# Tuning a minibinder against a protein arginine phosphatase

The starting design is a helical minibinder of 90 residues, and it has no reliably predicted resting place on its target, the low molecular weight protein arginine phosphatase of Halalkalibacter oceani. All structures and binding outcomes here are computed, and none comes from an experiment.

Target sequence: MDEQELIALSKKKILFVCTGNTCRSPMAEALLRSRAADVEVKSAGIHALPSMPASDGTRAILEEKAIAPDHTSQAVSADLLTWADLVLTMTRSHKEAIQLLFPETSEHVHTLKEFVDDESEEVDIADPIGGSLEDYRQTAKEIERCLDKLTHKLANL

Starting binder sequence: GEEEEIEEEIMEELEKFAKKFDLPYPDAEFIFQLIALALRQAEERNPEEAEEIAERILERLAKRFEIPEEKEESFKEEIRRLAEEIRRRQ

The two are predicted to dock like this:
Amino acid sequence: MDEQELIALSKKKILFVCTGNTCRSPMAEALLRSRAADVEVKSAGIHALPSMPASDGTRAILEEKAIAPDHTSQAVSADLLTWADLVLTMTRSHKEAIQLLFPETSEHVHTLKEFVDDESEEVDIADPIGGSLEDYRQTAKEIERCLDKLTHKLANL
Amino acid sequence: GEEEEIEEEIMEELEKFAKKFDLPYPDAEFIFQLIALALRQAEERNPEEAEEIAERILERLAKRFEIPEEKEESFKEEIRRLAEEIRRRQ
Repeated sequence: MDEQELIALSKKKILFVCTGNTCRSPMAEALLRSRAADVEVKSAGIHALPSMPASDGTRAILEEKAIAPDHTSQAVSADLLTWADLVLTMTRSHKEAIQLLFPETSEHVHTLKEFVDDESEEVDIADPIGGSLEDYRQTAKEIERCLDKLTHKLANL
Repeated sequence: GEEEEIEEEIMEELEKFAKKFDLPYPDAEFIFQLIALALRQAEERNPEEAEEIAERILERLAKRFEIPEEKEESFKEEIRRLAEEIRRRQ
């Protein structure tokens, strides 16, 4: 396989960002990875404690969907932002934080909902932390709706 | 444990801050998260870059939360105080 064929097979690199990297962004990461083999995906948190597993709720939802809930939390960093072709945050506040602290690398930062032109009245994906399994399920549905639009958008690039 | 005590004390300071500037709790929590991230980045940068970032953050936060002009200086001072408190506990 020559160099041009290898470049054509290179994957889009997607970084999902939330606050703690235990609820929303690991859910988005796992759900996208299960949907699209042609992307390389990671997640991170604005204020993540290192090496935490995904929350019980996120793990339960992923297990319902037969997705292995392997996750280790990590903080947003310049290296991750440089690695990513696209940074997708769960909320507008996450996007703003990245733009303020990493202005040179943040040109490709968007909220997930704005990037996919989601038509819902809510501009942010709600944090299910501390909530019921149904709260996590509702968050997963919201993320899945956005990921369906995202995968269509990525396929047309 | 020690992490729980530190978190509780920081949360109390955050609640006082939110009340002082009439901020909904989620907005105050965002400010805390931004400060914590900024402090981590400051460890990786020289002092001049860190101060430039701090000034940019303070200006943007005052604008974003529409802090009245007469409270802007106090708002920025309280954020700097909160940042110092967070730094001491790391």

Each candidate makes one or more swaps in the binder and is compared with the template, the best design so far.

1. Q33N+L37K+R56K+R60Q changes two residues in helix 2 and two in helix 3, none with contacts that can be assigned. Predicted binding is reduced. The candidate also lacks a dependable pose, and the four effects cannot be separated.

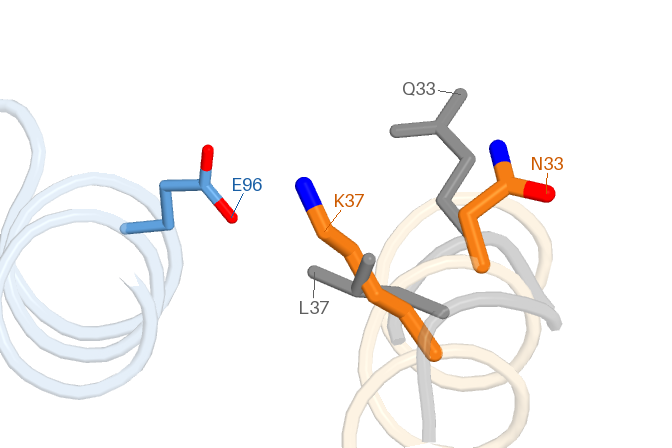
L37K and Q33N near target Glu96, with the old binder overlaid on the new pose, old side chains in gray, new ones in orange and target residues in blue. Only one of the repeated predictions is pictured each time, with dashes for its possible hydrogen bonds; only those that persist from model to model count as bonds in the text.

2. L37F puts an aromatic ring in place of Leu37, a helix 2 residue with no established partner. Predicted affinity is lower. The binder's placement stays uncertain, so contacts offer no explanation.

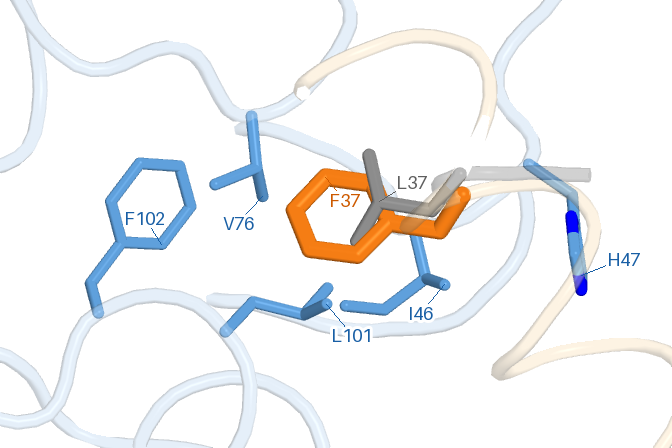
L37F with target Ile46, His47, Val76, Leu101 and Phe102.

3. L37M gives the same leucine a flexible replacement of similar size. Predicted binding is essentially unchanged, and the starting design remains the template. No clear pose emerges with methionine either.

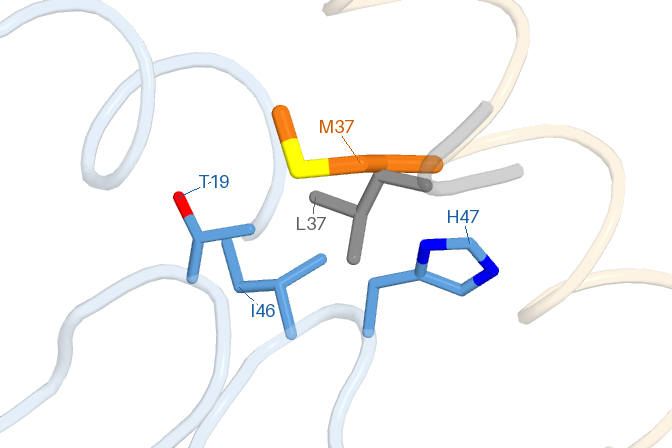
L37M in an overlay with target Thr19, Ile46 and His47.

4. R64L replaces Arg64 in helix 3, whose contacts are likewise undefined, with a hydrophobic residue. The result is reduced predicted binding. Without a trustworthy pose, it is unclear whether the lost charge is responsible.

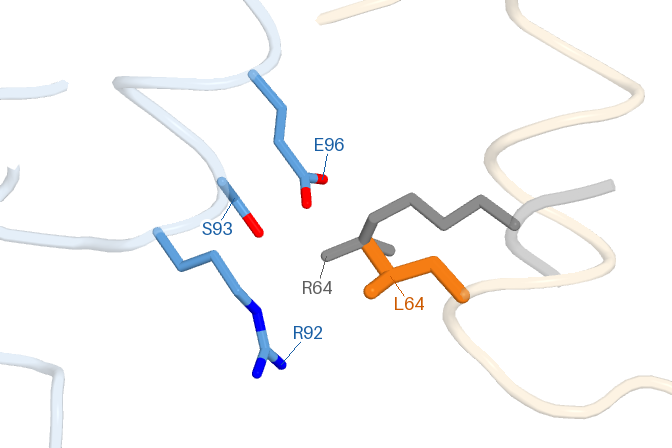
R64L with target Arg92, Ser93 and Glu96.

5. F30E+F32L+Q33H+R64Q replaces two phenylalanines and a glutamine in helix 2, along with Arg64, all without known partners. This candidate has lower predicted affinity. It too fails to settle on the target, and no single swap can be blamed.

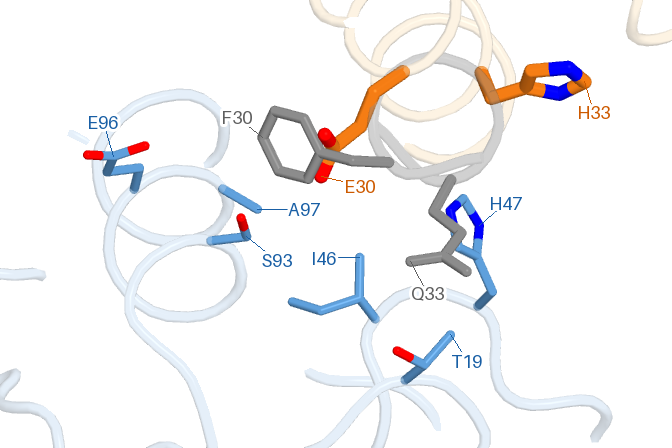
F30E and Q33H with target Thr19, Ile46, His47, Ser93, Glu96 and Ala97.

6. R56I exchanges Arg56 in helix 3, which has no assignable contacts, for a branched hydrophobic residue. Predicted binding is greatly improved, and this becomes the template. The binder now has a well-defined pose, yet Ile56 makes no lasting contact with the target. The benefit is probably indirect, perhaps through the way the binder's own helices fit together.

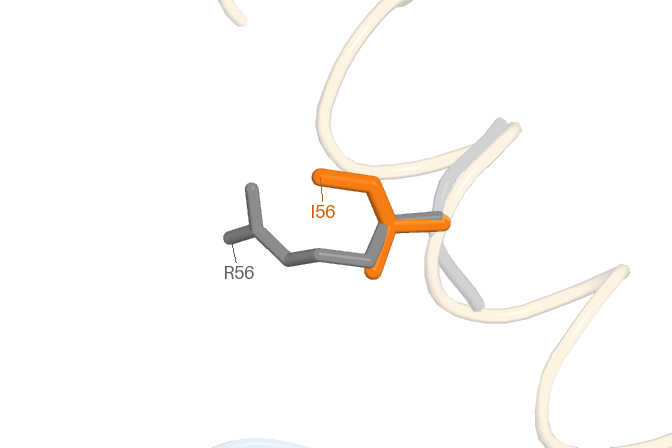
R56I in an overlay, with no target residue near enough to show.

7. R89L alters Arg89 in helix 4, which has no regular partner on the target. Predicted affinity comes out lower. Leu89 has no such partner either, so the contacts leave the loss unexplained.

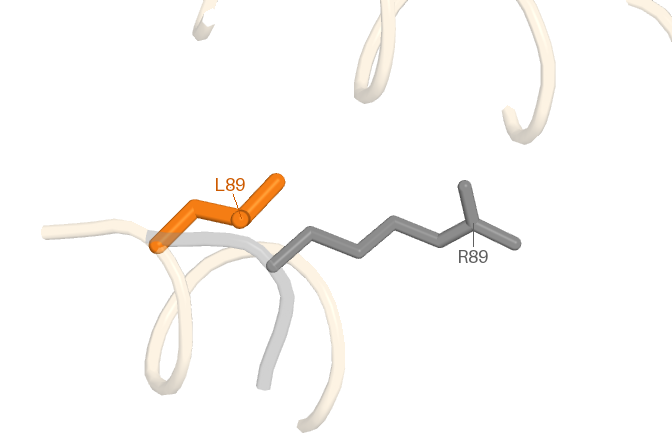
R89L, with no target residue within drawing range.

8. E2D+F30R+Q33R+Q90K involves both chain ends and helix 2. Binder Phe30 lies against target Ser93, Glu96 and Ala97, and its backbone hydrogen-bonds to that serine. Binder Gln33 hydrogen-bonds to target Thr19 and touches Ser93 and His94. Binder Gln90 meets target His47, while Glu2 has no stable contact. Predicted binding is sharply reduced, and the defined pose is gone. Two long, charged arginines may fit poorly in the helix 2 interface, though neither is tested alone.

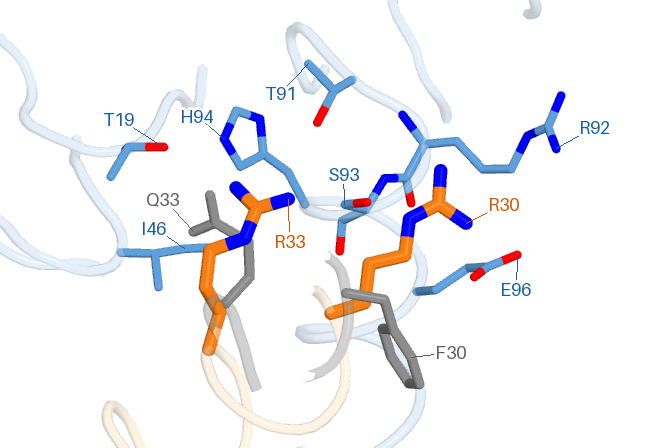
Q33R and F30R overlaid on the template's pose, with target residues including Thr19, Ser93, His94 and Glu96.

9. E4L makes a hydrophobic residue of Glu4, which sits in the binder's N-terminal loop and grazes target Thr19, Gly20, Thr22 and Ile129. Predicted affinity is far lower. The binder shifts, bringing Leu4 against target His47 and binder Glu2 against target Cys18 and Cys23. Helix 2 loses its hydrogen bonds to target Ser93 and Thr19, and binder Phe32 leaves target His47. The new loop contacts appear to be a poor trade for those of the helix.

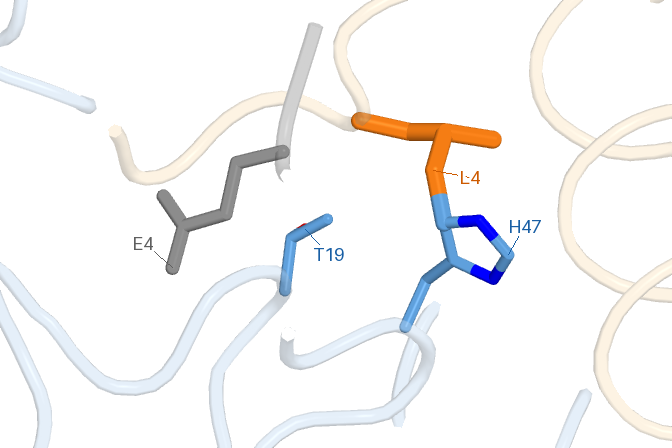
E4L in an overlay with target Thr19 and His47.

10. L34Y enlarges Leu34, a helix 2 residue resting on target Ala97 and Leu100. Predicted binding is strongly reduced. The pose becomes uncertain, suggesting that tyrosine's ring needs more room than this stretch of target helix allows.

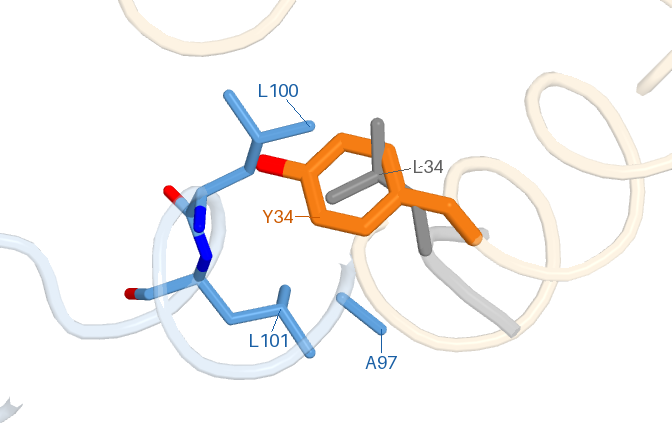
L34Y with target Ala97, Leu100 and Leu101.

11. E3N shortens and neutralizes Glu3, a loop residue touching target Gly20 and Thr22. The swap lowers predicted affinity. Asn3 contacts target Ile129 and hydrogen-bonds through its backbone to target Asp127. Binder Glu2 gains a salt bridge with target Arg24 but also approaches the negative Asp127. That repulsion, or the loss of the old loop contacts, may outweigh the gains.

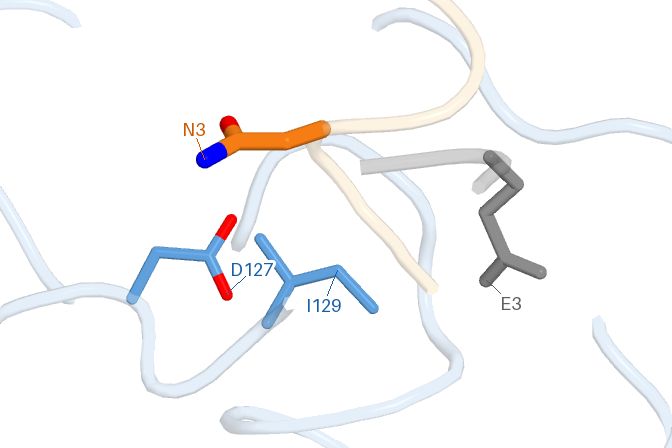
E3N in an overlay with target Asp127 and Ile129.

12. R64Q puts a neutral amide in place of Arg64, which forms a salt bridge with target Glu96. Predicted affinity is much lower. Gln64 finds no consistent partner and the binder moves. Its Leu34 reaches target Leu101, but its Arg60 loses a hydrogen bond to the backbone of target Leu100 and contact with Pro103. A positive partner for target Glu96 seems to help hold the pose.

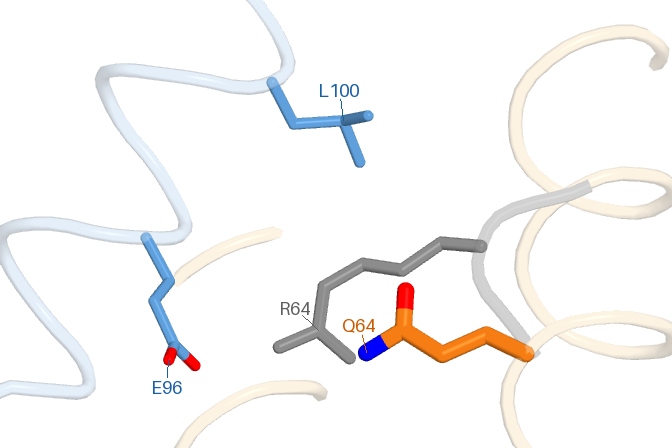
R64Q with target Glu96 and Leu100.

13. L34A trims Leu34, which lies against target Ala97 and Leu100, to a methyl side chain. Predicted binding is improved, and the swap joins R56I in the template. Ala34 only brushes those two residues, while binder Leu61 in helix 3 now meets target Leu100. A small residue here probably lets its neighbors settle closer, which would also fit the result with tyrosine.

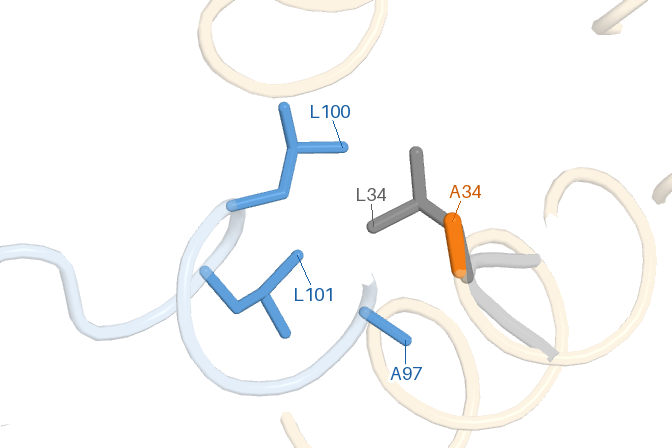
L34A with target Ala97, Leu100 and Leu101.

14. E4I+E5L+F32Y+L37P changes the N-terminal loop and helix 2. Binder Glu4 skims target Ile129, Glu5 has no lasting contact, and Phe32 leans on target His47. Binder Leu37 sits among target Ile46, Val76, Ile98, Leu101 and Phe102. Predicted binding is greatly reduced, with no reliable pose left. Proline is a plausible cause, since it lacks the backbone NH that a helix uses for hydrogen bonding, but the other swaps may contribute.

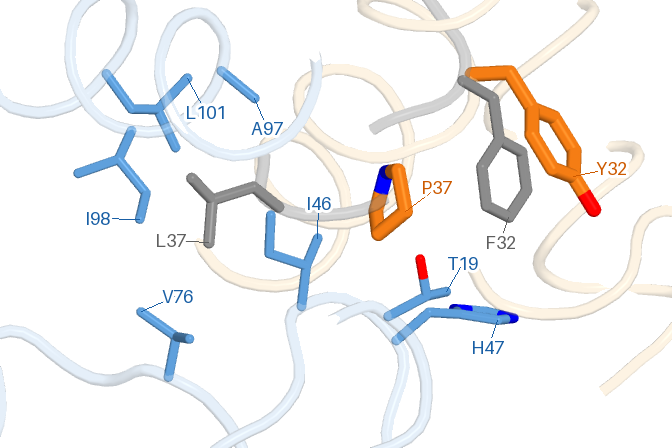
L37P and F32Y overlaid on the template's pose, with target residues including Ile46, His47, Val76, Ile98 and Leu101.

15. A18L+D27R+E29D+R64K spans three helices. Binder Ala18 and Asp27 have no persistent target contacts, Glu29 touches target Ser93, and Arg64 pairs with target Glu96. Predicted affinity is higher, so all four swaps enter the template. Arg27 now makes the salt bridge to target Glu96, and Asp29 adds a hydrogen bond to target Ser93. Lys64 only grazes target Glu96 and Leu100, and Leu18 has no steady partner. Binder Phe32 loses target His47, while binder Gln33 loses its contact with target Ile46 and its hydrogen bond to His94. The relocated salt bridge and new hydrogen bond may more than cover these losses, but the credit belongs to the group.

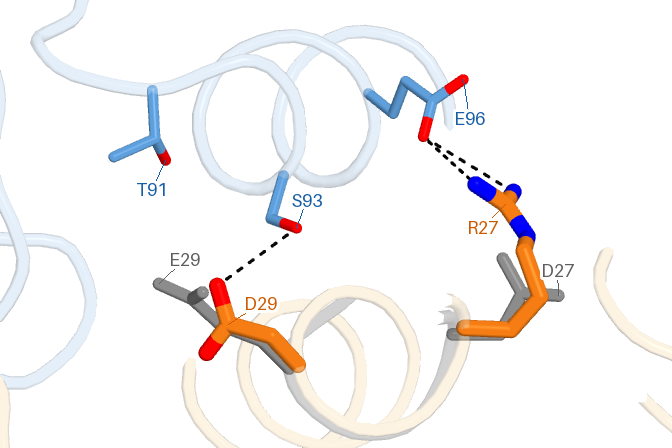
E29D and D27R with target Thr91, Ser93 and Glu96.

16. L37I moves the branch point of Leu37, which nestles among target Ile46, Val76, Ala97, Ile98, Leu101 and Phe102. This reduces predicted binding. Ile37 keeps all those partners except Val76. Branching next to the backbone probably fills the pocket less well, and it is also less favorable in a helix.

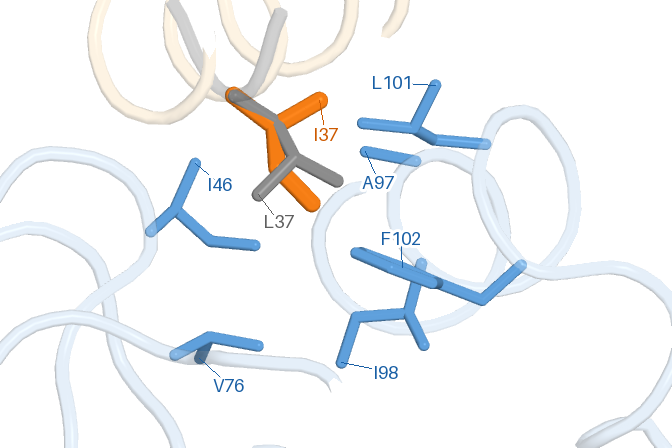
L37I with target Ile46, Val76, Ala97, Ile98, Leu101 and Phe102.

17. R89L returns on the current template, where Arg89 still has no regular target contact. This time predicted binding is about unchanged, and the swap is not kept. Leu89 again stays out of the interface, so contacts do not explain the difference from candidate 7.

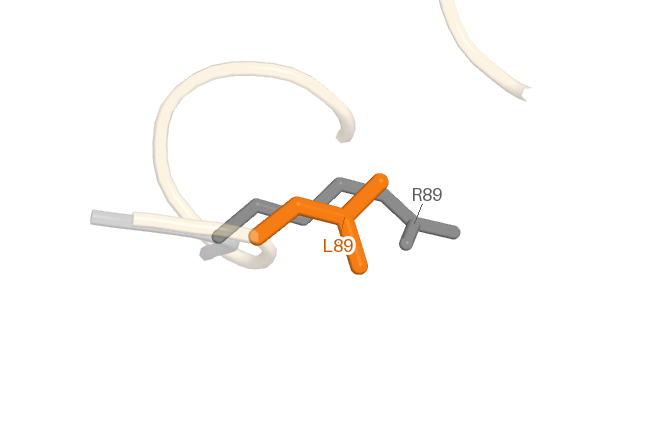
R89L, with no target residue close enough to appear.

The best design overall is candidate 15, which carries A18L+D27R+E29D+L34A+R56I+R64K. Its predicted affinity is far higher than the starting design's, and its interface is modelled with confidence.

Final binder sequence: GEEEEIEEEIMEELEKFLKKFDLPYPRADFIFQAIALALRQAEERNPEEAEEIAEIILERLAKKFEIPEEKEESFKEEIRRLAEEIRRRQ

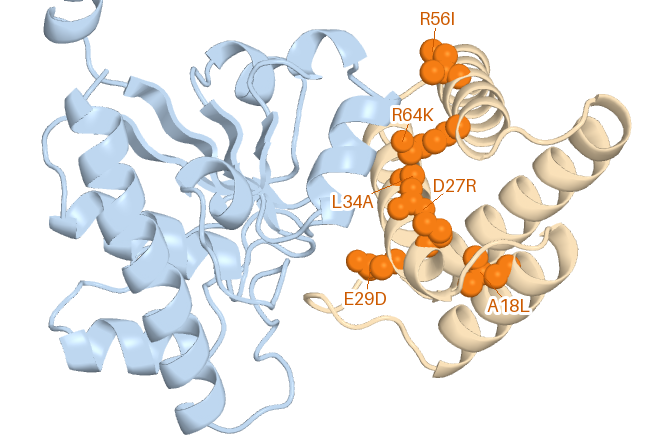
The whole final complex, with the target in pale blue, the binder in pale orange and side chains that differ from the start as orange spheres.

Against this target, the predictions favor a helix that sets a leucine into a hydrophobic pocket and surrounds it with polar contacts. Binder Leu37 fills the pocket lined by target Ile46, Val76, Ala97, Ile98, Leu101 and Phe102. From helix 3, binder Ile57 and Leu61 cover target Leu100, and Arg60 hydrogen-bonds to the target backbone at Leu100 and Leu101. Small alanine is preferred at binder position 34, and isoleucine at 56 helps without steadily touching the target.

Along helix 2, the models favor keeping Phe30 against target Glu96 and Ala97, along with several hydrogen-bonding side chains: Asp29 for target Ser93, Gln33 for target Thr19, and Arg40 and Gln41 for the target backbone at Ala48 and Val76. Target His47 bonds with binder Gln90 and the backbone of binder Ala36. Target Glu96 appears to want a positive partner, supplied from binder position 27 or 64, and the binder's acidic Glu4 pairs with target Arg24.

The predictions argue against a bulky ring at binder position 34, isoleucine at 37, leucine at 4, asparagine at 3, and leaving target Glu96 unpaired. Proline at binder position 37 and arginines at 30 and 33 also look unfavorable, although they appear only alongside other swaps.